# A minibinder against a DUF2849 domain-containing protein

The starting design is a helical minibinder of 93 residues, set against a DUF2849 domain-containing protein from Tepidamorphaceae.

Target: MAKKLVAEQMVLTANRLADGRVIYLGADGWTIDLDEARIVRGAEEAEGAEEAGRKAVADRILVEPYLIEVVTVGGGVEPARLREKIRCAGPTTGHSRSAA

Starting design: GLSKEELNMYKEMMIEEAEDLLEGYPEEEVAKELKKLLKGYSRKKIEKIIDEAFKELVEKNKDEVGSFVYYGPEEFDKYLLEFVKIIIKKLKQ

Co-folded model of the target and the binder:
């Protein structure tokens, strides 16, 4: 299903190919820490993030990149939707064994 | 196993994603069918049907239920569509 995300603030998330971990596009690369993620605003920045995701797929760094909505809360960043909150919190569930 | 609290959280997540499907993909056949069927039922009846549908989804996918949320969109959508189809089936009963 294809849906264009319409949101004030977005980040790009994906699953790292090497270990399946949930990651986010940061300023200088990919991070597991949402607070380090690059917040994109507007269609031009969103397309730039998606292009970075496509390149990273081609470079076999990650799979299935997509934009998610985030909101600013108490000086930090949180995903807007429950599914993405669960994904973000889950680094300690199901993949602590693969911290390299 | 998932705790009762974890299962309830995943149910709420699946409901939120199904609502997003109805709003964001109005041209999809399952979205059109579900939206039409829901108009014929009270909120209480719909909540009961959704609860039953989620239990069926969990039973059919018990080895995967704790993992759905970590999958990328392509794989996750398979479980979301399964959930919606179960709801549709129960509303037609």
């Amino acid at each position: 299903m294809a849906k264009k995300l319409v949101a004030e603030q977005m980040v790009l998330t994906a699953n790292r190919l090497a270990d399946g971990r949930v990651i986010y596009l940061g300023a200088d690369g990919w991070t597991i820490d949402l607070d380090e993620a690059r917040i994109v605003r507007g269609a031009e920045e969103a397309e730039g993030a998606e292009e970075a995701g496509r390149k990273a797929v081609a470079d076999r760094i990650l799979v299935e990149p997509y934009l998610i909505e985030v909101v600013t809360v108490g000086g930090g960043v949180e995903p807007a939707r429950l599914r993405e909150k669960i994904r973000c919190a889950g680094p300690t569930t199901g993949h602590s064994r693969s911290a390299a | 196993g998932l705790s009762k609290e974890e299962l309830n959280m995943y149910k709420e997540m699946m409901i939120e994603e199904a609502e997003d499907l109805l709003e964001g993909y109005p041209e999809e056949e399952v979205a059109k069918e579900l939206k039409k069927l829901l108009k014929g039922y009270s909120r209480k009846k719909i909540e009961k049907i959704i609860d039953e549908a989620f239990k069926e989804l969990v039973e059919k996918n018990k080895d995967e239920v704790g993992s759905f949320v970590y999958y990328g969109p392509e794989e996750f959508d398979k479980y979301l569509l399964e959930f919606v189809k179960i709801i549709i089936k129960k509303l037609k009963q």

Binder helix 1 lays Met9, Tyr10 and Met13 against target Ile86, while Glu16, Glu17 and Asp20 gather around target Arg81. The turn between helices 4 and 5 offers backbone hydrogen bonds to target Asn15, Arg83 and Arg87. Residues not marked as the target's belong to the binder.

All structures and changes in binding here are computed, not measured. Each step starts from the best design so far, called the reference, and is compared with it.

## The turn between helices 4 and 5

Step 1 puts phenylalanine in place of Val69, arginine in place of Tyr70 and serine in place of Phe76. Predicted affinity falls far below the reference. The original side chains rest on target Arg83, Ile86, Arg87 and Gly90, and the variant has no reliable placement. Adding positive charge beside arginines may contribute, though the substitutions cannot be separated.

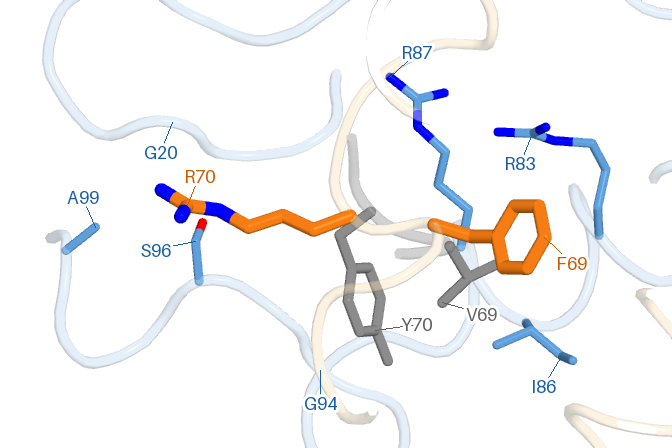
Arginine in place of Tyr70 and phenylalanine in place of Val69 near target Arg83, Ile86 and Arg87, with old side chains gray, new ones orange and target residues blue. Each close-up shows one of several predicted models, with close polar atoms joined by dashes; a bond that most other predictions lack is treated as absent in the text.

Step 2 carries valine in place of Ile15, glycine in place of Tyr71 and phenylalanine in place of Leu81. The modelled complex appears more stable and becomes the reference. Position 71 keeps its backbone hydrogen bonds to target Arg83 and Arg87, while neither Val15 nor Phe81 steadily touches the target. Asp20 loses its salt bridge to target Arg81, and Leu21 and Val69 lose some packing. Glycine may ease the turn, but the contacts do not explain the gain.

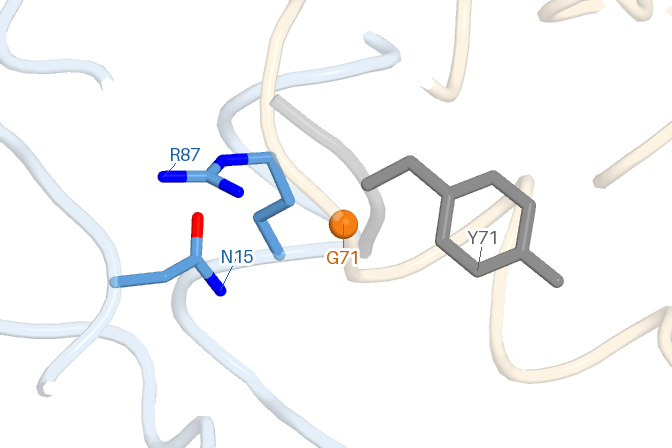
Glycine in place of Tyr71, with target Asn15 and Arg87.

## Helix 1 and the start of helix 5

Step 3, aspartate in place of Glu16 and serine in place of Phe76, is predicted to be unfavorable. Asp16 gains a salt bridge to target Arg81 but loses the hydrogen bond to the backbone of target Leu82, perhaps for lack of reach. Ser76 still meets target Arg83, with a much smaller side chain, and Tyr10 leaves target Ile86.

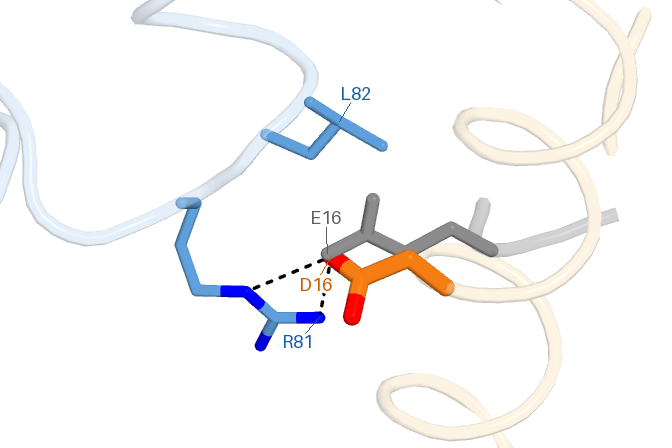
Aspartate in place of Glu16, with target Arg81 and Leu82.

Step 4 puts valine in place of Ile49, phenylalanine in place of Leu57 and alanine in place of Glu74. Predicted affinity is about level with the reference, which stays. The helix 3 positions make no steady target contact. Ala74 keeps the backbone hydrogen bond to target Glu64, shedding both a like-charge approach and some packing.

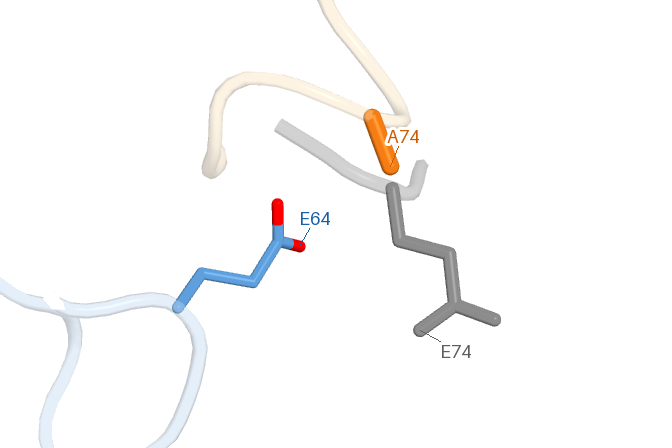
Alanine in place of Glu74, beside target Glu64.

Step 5 carries methionine in place of Glu16, serine in place of Glu17 and aspartate in place of Gly72. The modelled complex appears far less stable, and its arrangement is uncertain. In the reference, both glutamates engage target Arg81 and the Gly72 backbone bonds to target Asn15. Lost charge pairing or a crowded turn could be responsible.

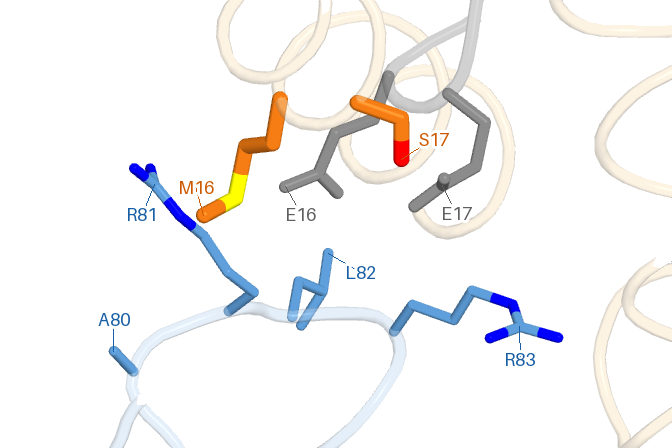
Methionine in place of Glu16 and serine in place of Glu17, with target Arg81, Leu82 and Arg83.

## Around target Ile86 and Arg87

Step 6, tryptophan in place of Glu17 and isoleucine in place of Tyr70, is predicted to be strongly unfavorable. No dependable binding mode emerges. Tryptophan cannot reproduce Glu17's salt bridge to target Arg81, and branched isoleucine probably fits poorly where the flat tyrosine ring spans target Ile86, Arg87, Gly90 and Pro91.

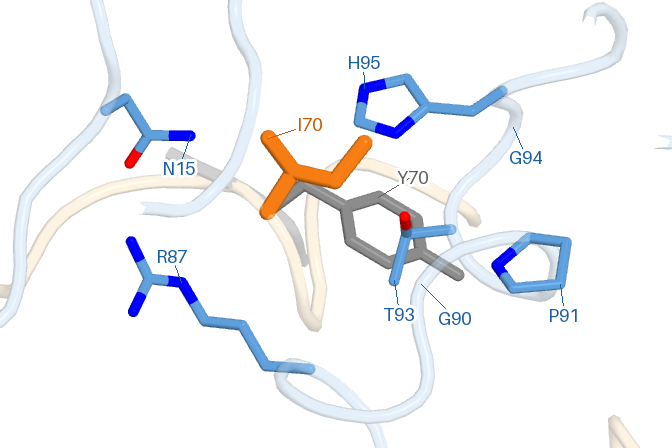
Isoleucine in place of Tyr70, with target Asn15, Arg87, Gly90 and Pro91.

Step 7 puts alanine in place of both Met9 and Pro73. Predicted affinity drops sharply. Ala9 only grazes target Ile86, while Ala73 stays on target Tyr66 but trades packing on target Glu64 for a backbone hydrogen bond. Glu16 and Glu17 also lose contacts. New polar contacts from Asp20 and Val69 apparently cannot compensate.

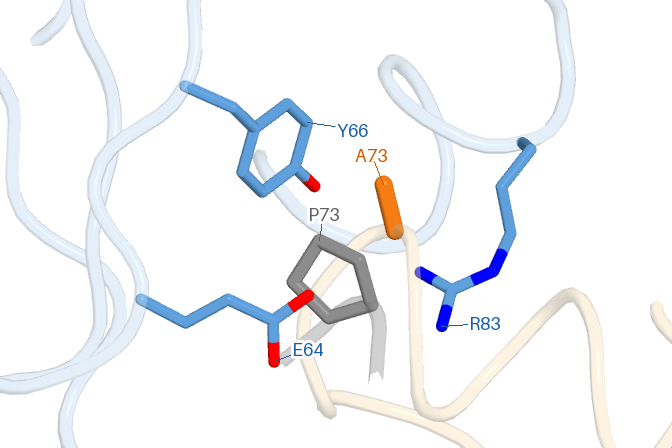
Alanine in place of Pro73, with target Glu64, Tyr66 and Arg83.

Step 8 carries leucine in place of Met9 and tyrosine in place of Gly71. The modelled complex appears about as stable as the reference, and neither is kept. Leu9 covers target Ile86 and also reaches target Leu82, consistent with a patch that accepts either hydrophobic side chain. Tyr71 makes the same backbone bonds as glycine.

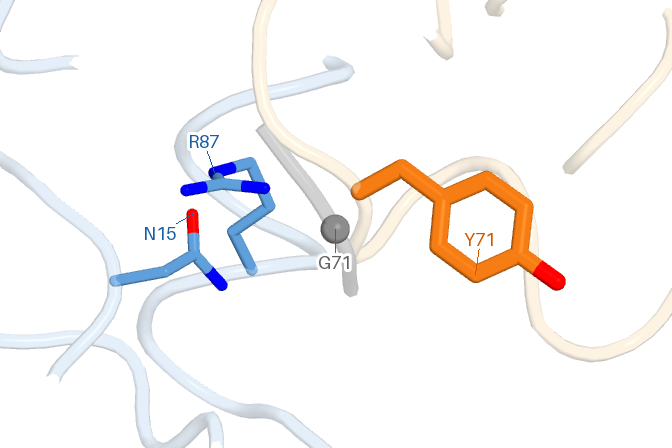
Tyrosine in place of Gly71, with target Asn15 and Arg87.

Step 9, alanine in place of Glu16, lysine in place of Tyr70 and tyrosine in place of Glu74, is computed to be very unfavorable. The binder cannot be placed with confidence. Alanine lacks the carboxylate that bonds to the target Leu82 backbone, and lysine would bring like charge toward target Arg87. The effect of Tyr74 on the contact with target Glu64 is unknown.

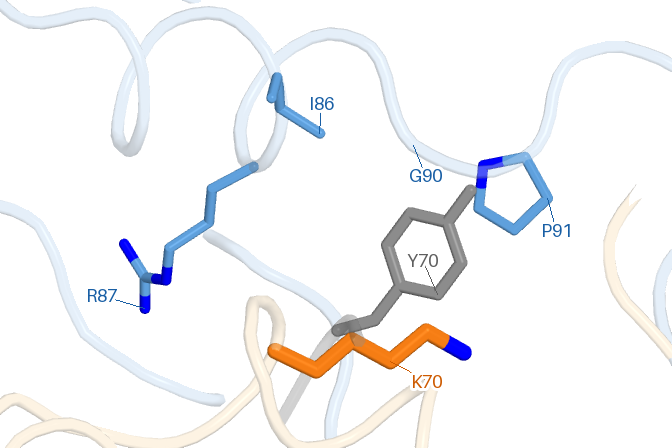
Lysine in place of Tyr70, with target Ile86, Arg87, Gly90 and Pro91.

Step 10 puts aspartate in place of Glu6, tyrosine in place of Gly71 and leucine in place of Phe81. Predicted affinity declines. Position 6 loses a faint contact with target Thr92, position 71 keeps its backbone bonds, and position 81 has no steady partner either way. Tyr70 leaves target Ile86 as Val69 moves onto it. These shifts point to no clear cause.

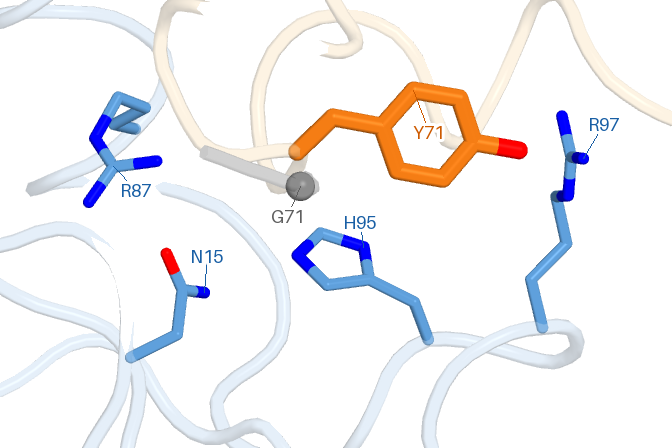
Tyrosine in place of Gly71, with target Asn15, Arg87, His95 and Arg97.

## The edges of the interface

Step 11 carries threonine in place of Gly66 and alanine in place of Glu74. The modelled complex appears more stable, and both enter the reference. Thr66, in helix 4, now brushes target Pro91, Ala74 removes the like charge beside target Glu64, and Val69 gains a backbone bond to target Arg83. Since step 4 includes Ala74 without a gain, threonine may matter more, but it is not tested alone.

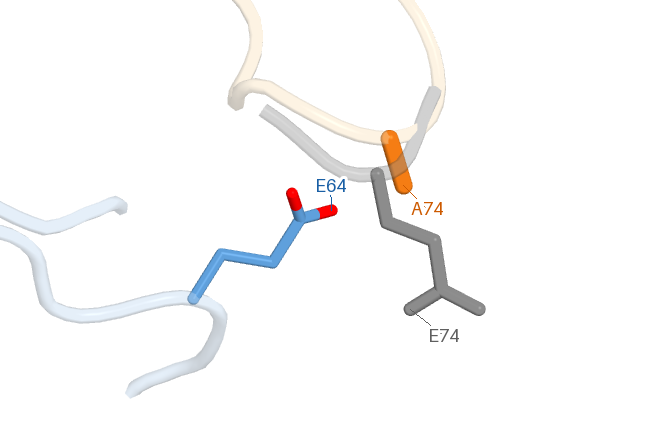
Alanine in place of Glu74, beside target Glu64.

Step 12, glutamate in place of both Met9 and Asp20, has essentially no predicted effect, so the reference stays. Glu9 still lies against target Ile86, presumably through its methylene groups. Position 20 exchanges a salt bridge to target Lys3 for one to target Arg81, which may be an even trade.

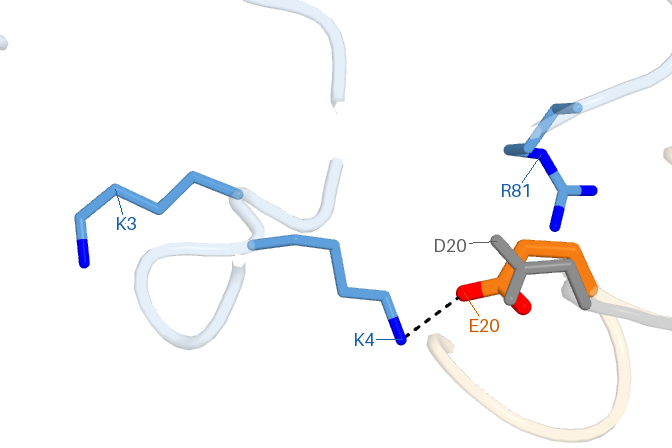
Glutamate in place of Asp20, with target Lys3, Lys4 and Arg81.

Step 13 again puts glutamate in place of Met9 and Asp20, adding methionine in place of Phe68. Predicted affinity falls far below the reference. Only Met68 differs from step 12, so it accounts for the drop in this background. A light touch on target Arg83 disappears, as do contacts from Glu6, Tyr10 and Glu16 to target Thr92, Ile86 and Leu82, respectively. The ring may therefore brace the binder and help position helix 1.

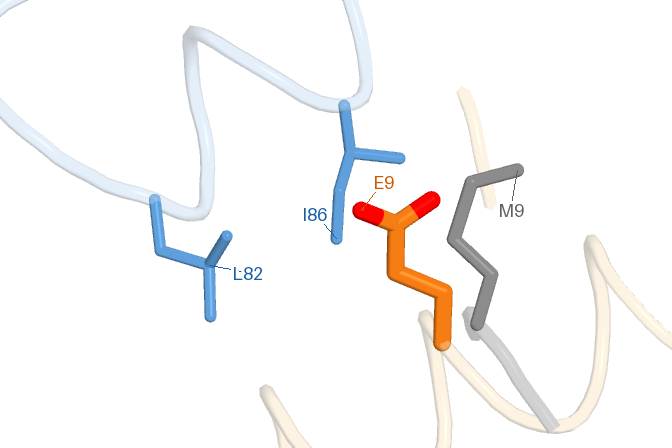
Glutamate in place of Met9, with target Leu82 and Ile86.

Step 14 carries glutamate in place of Asp20 and isoleucine in place of Glu75. The modelled complex appears more stable and becomes the reference. The longer Glu20 now bridges to target Arg81 as well as target Lys3, and Glu16 also pairs with that arginine, although Tyr25 loses a hydrogen bond to target Ala2. Ile75 makes no steady contact but removes an acid near target Glu64. Either substitution could improve the charge match.

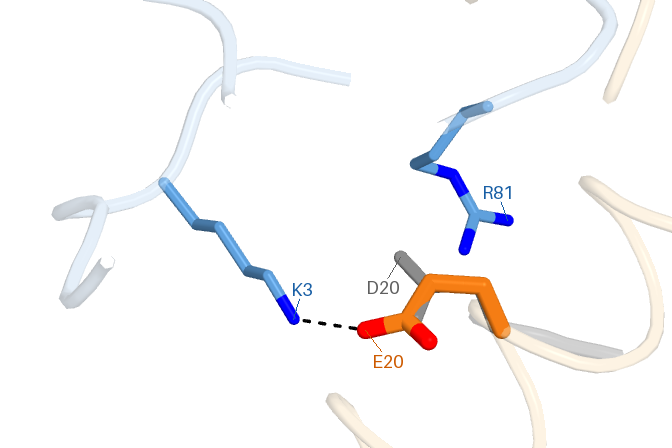
Glutamate in place of Asp20, with target Lys3 and Arg81.

## Around target Arg81 and Arg83

Step 15, glycine in place of Glu16 and leucine in place of both Pro73 and Phe76, is predicted to be strongly unfavorable. No trustworthy pose results. Glycine removes the side chain that holds target Arg81 and may loosen helix 1. The leucines replace rings seated on target Glu64, Tyr66 and Arg83, where shape may matter as much as hydrophobicity.

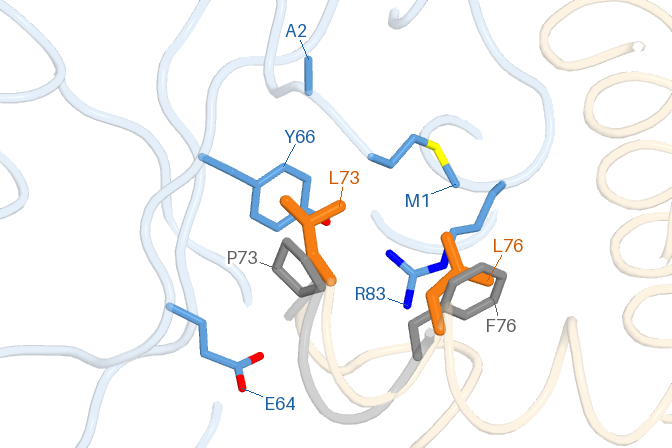
Leucine in place of Pro73 and Phe76, with target Glu64, Tyr66 and Arg83.

Step 16 puts aspartate in place of Glu16 and glutamate in place of Phe76. Predicted affinity declines steeply, leaving the binder's position unresolved. An acid might seem suited to target Arg83, but an aromatic face also packs well against arginine. As in step 3, losing that ring cannot be separated from shortening Glu16.

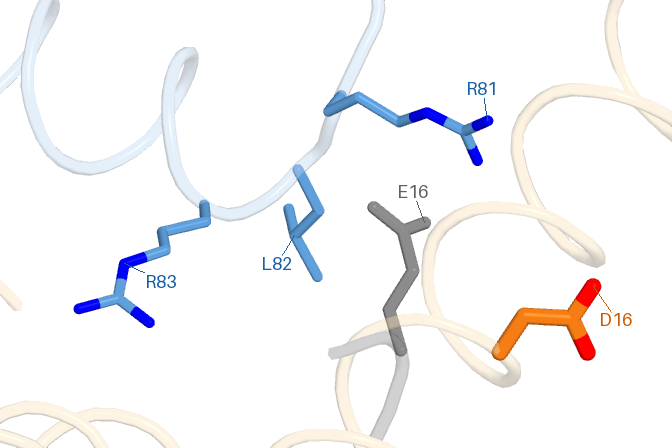
Aspartate in place of Glu16, with target Arg81, Leu82 and Arg83.

Step 17 carries valine in place of Glu12 and glutamate in place of Val69. The modelled complex appears much less stable, without a well-defined pose. In the reference, Glu12 only skims target Leu82, and the Val69 backbone bonds to target Arg83. Burying a charge at position 69, or weakening helix 1 with valine, is a possible cause.

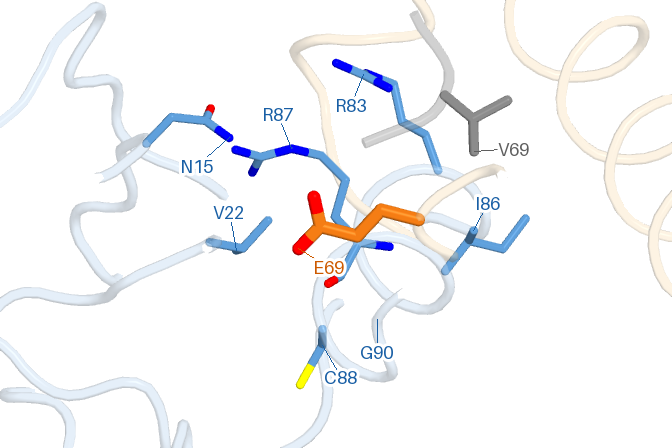
Glutamate in place of Val69, laid onto the earlier design's pose, with target Arg83, Ile86 and Arg87.

Step 18, aspartate in place of both Glu16 and Gly72, is computed to be highly unfavorable. The binder's placement is again uncertain. Asp16 may fall short of the target Leu82 backbone, while a side chain at position 72 may distort the turn that bonds to target Asn15, as suspected in step 5.

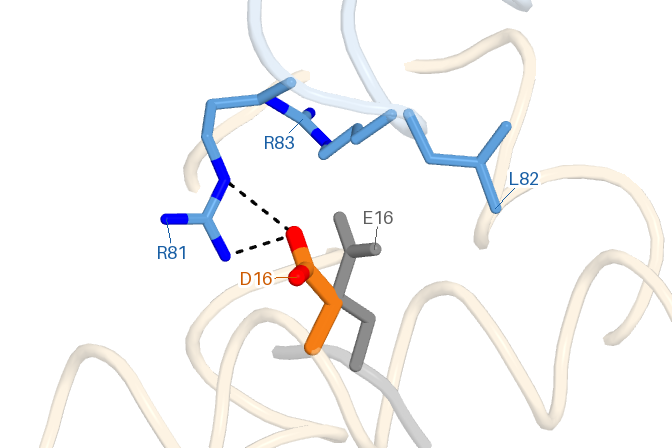
Aspartate in place of Glu16, near target Arg81, Leu82 and Arg83.

## The whole interface

The best design comes from step 14. It carries Val15, Glu20, Thr66, Gly71, Ala74, Ile75 and Phe81, and is predicted to bind far better than the start. In its confidently modelled interface, Thr66 rests on target Pro91 and Phe81 on target Met1.

Final design: GLSKEELNMYKEMMVEEAEELLEGYPEEEVAKELKKLLKGYSRKKIEKIIDEAFKELVEKNKDEVTSFVYGGPAIFDKYLFEFVKIIIKKLKQ

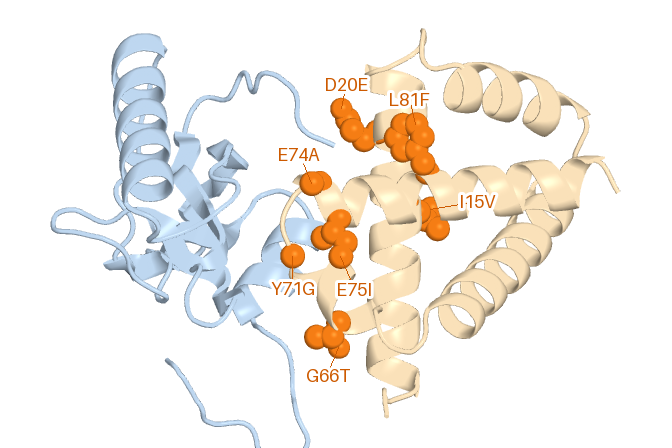
The final complex, with the target pale blue, the binder pale orange and side chains that differ from the start as orange spheres.

The predictions favor glutamates at binder positions 16, 17 and 20 around target Arg81, with Glu20 also reaching target Lys3. Beside them, Met9, Tyr10 and Met13 cover target Ile86, with some latitude at position 9. The favored designs keep Tyr70 across target Arg87 and Pro91, Pro73 on target Tyr66, Phe76 on target Arg83, and Phe68 as a likely brace. Their turn bonds through its backbone, with glycines at 71 and 72, and uncharged residues at 74 and 75 suit the neighborhood of target Glu64.

Mostly on the evidence of combined substitutions, the predictions argue against shortening Glu16, removing the acid at 17, replacing the rings at 68, 70, 73 or 76, and placing a charge at 69, 70 or 72.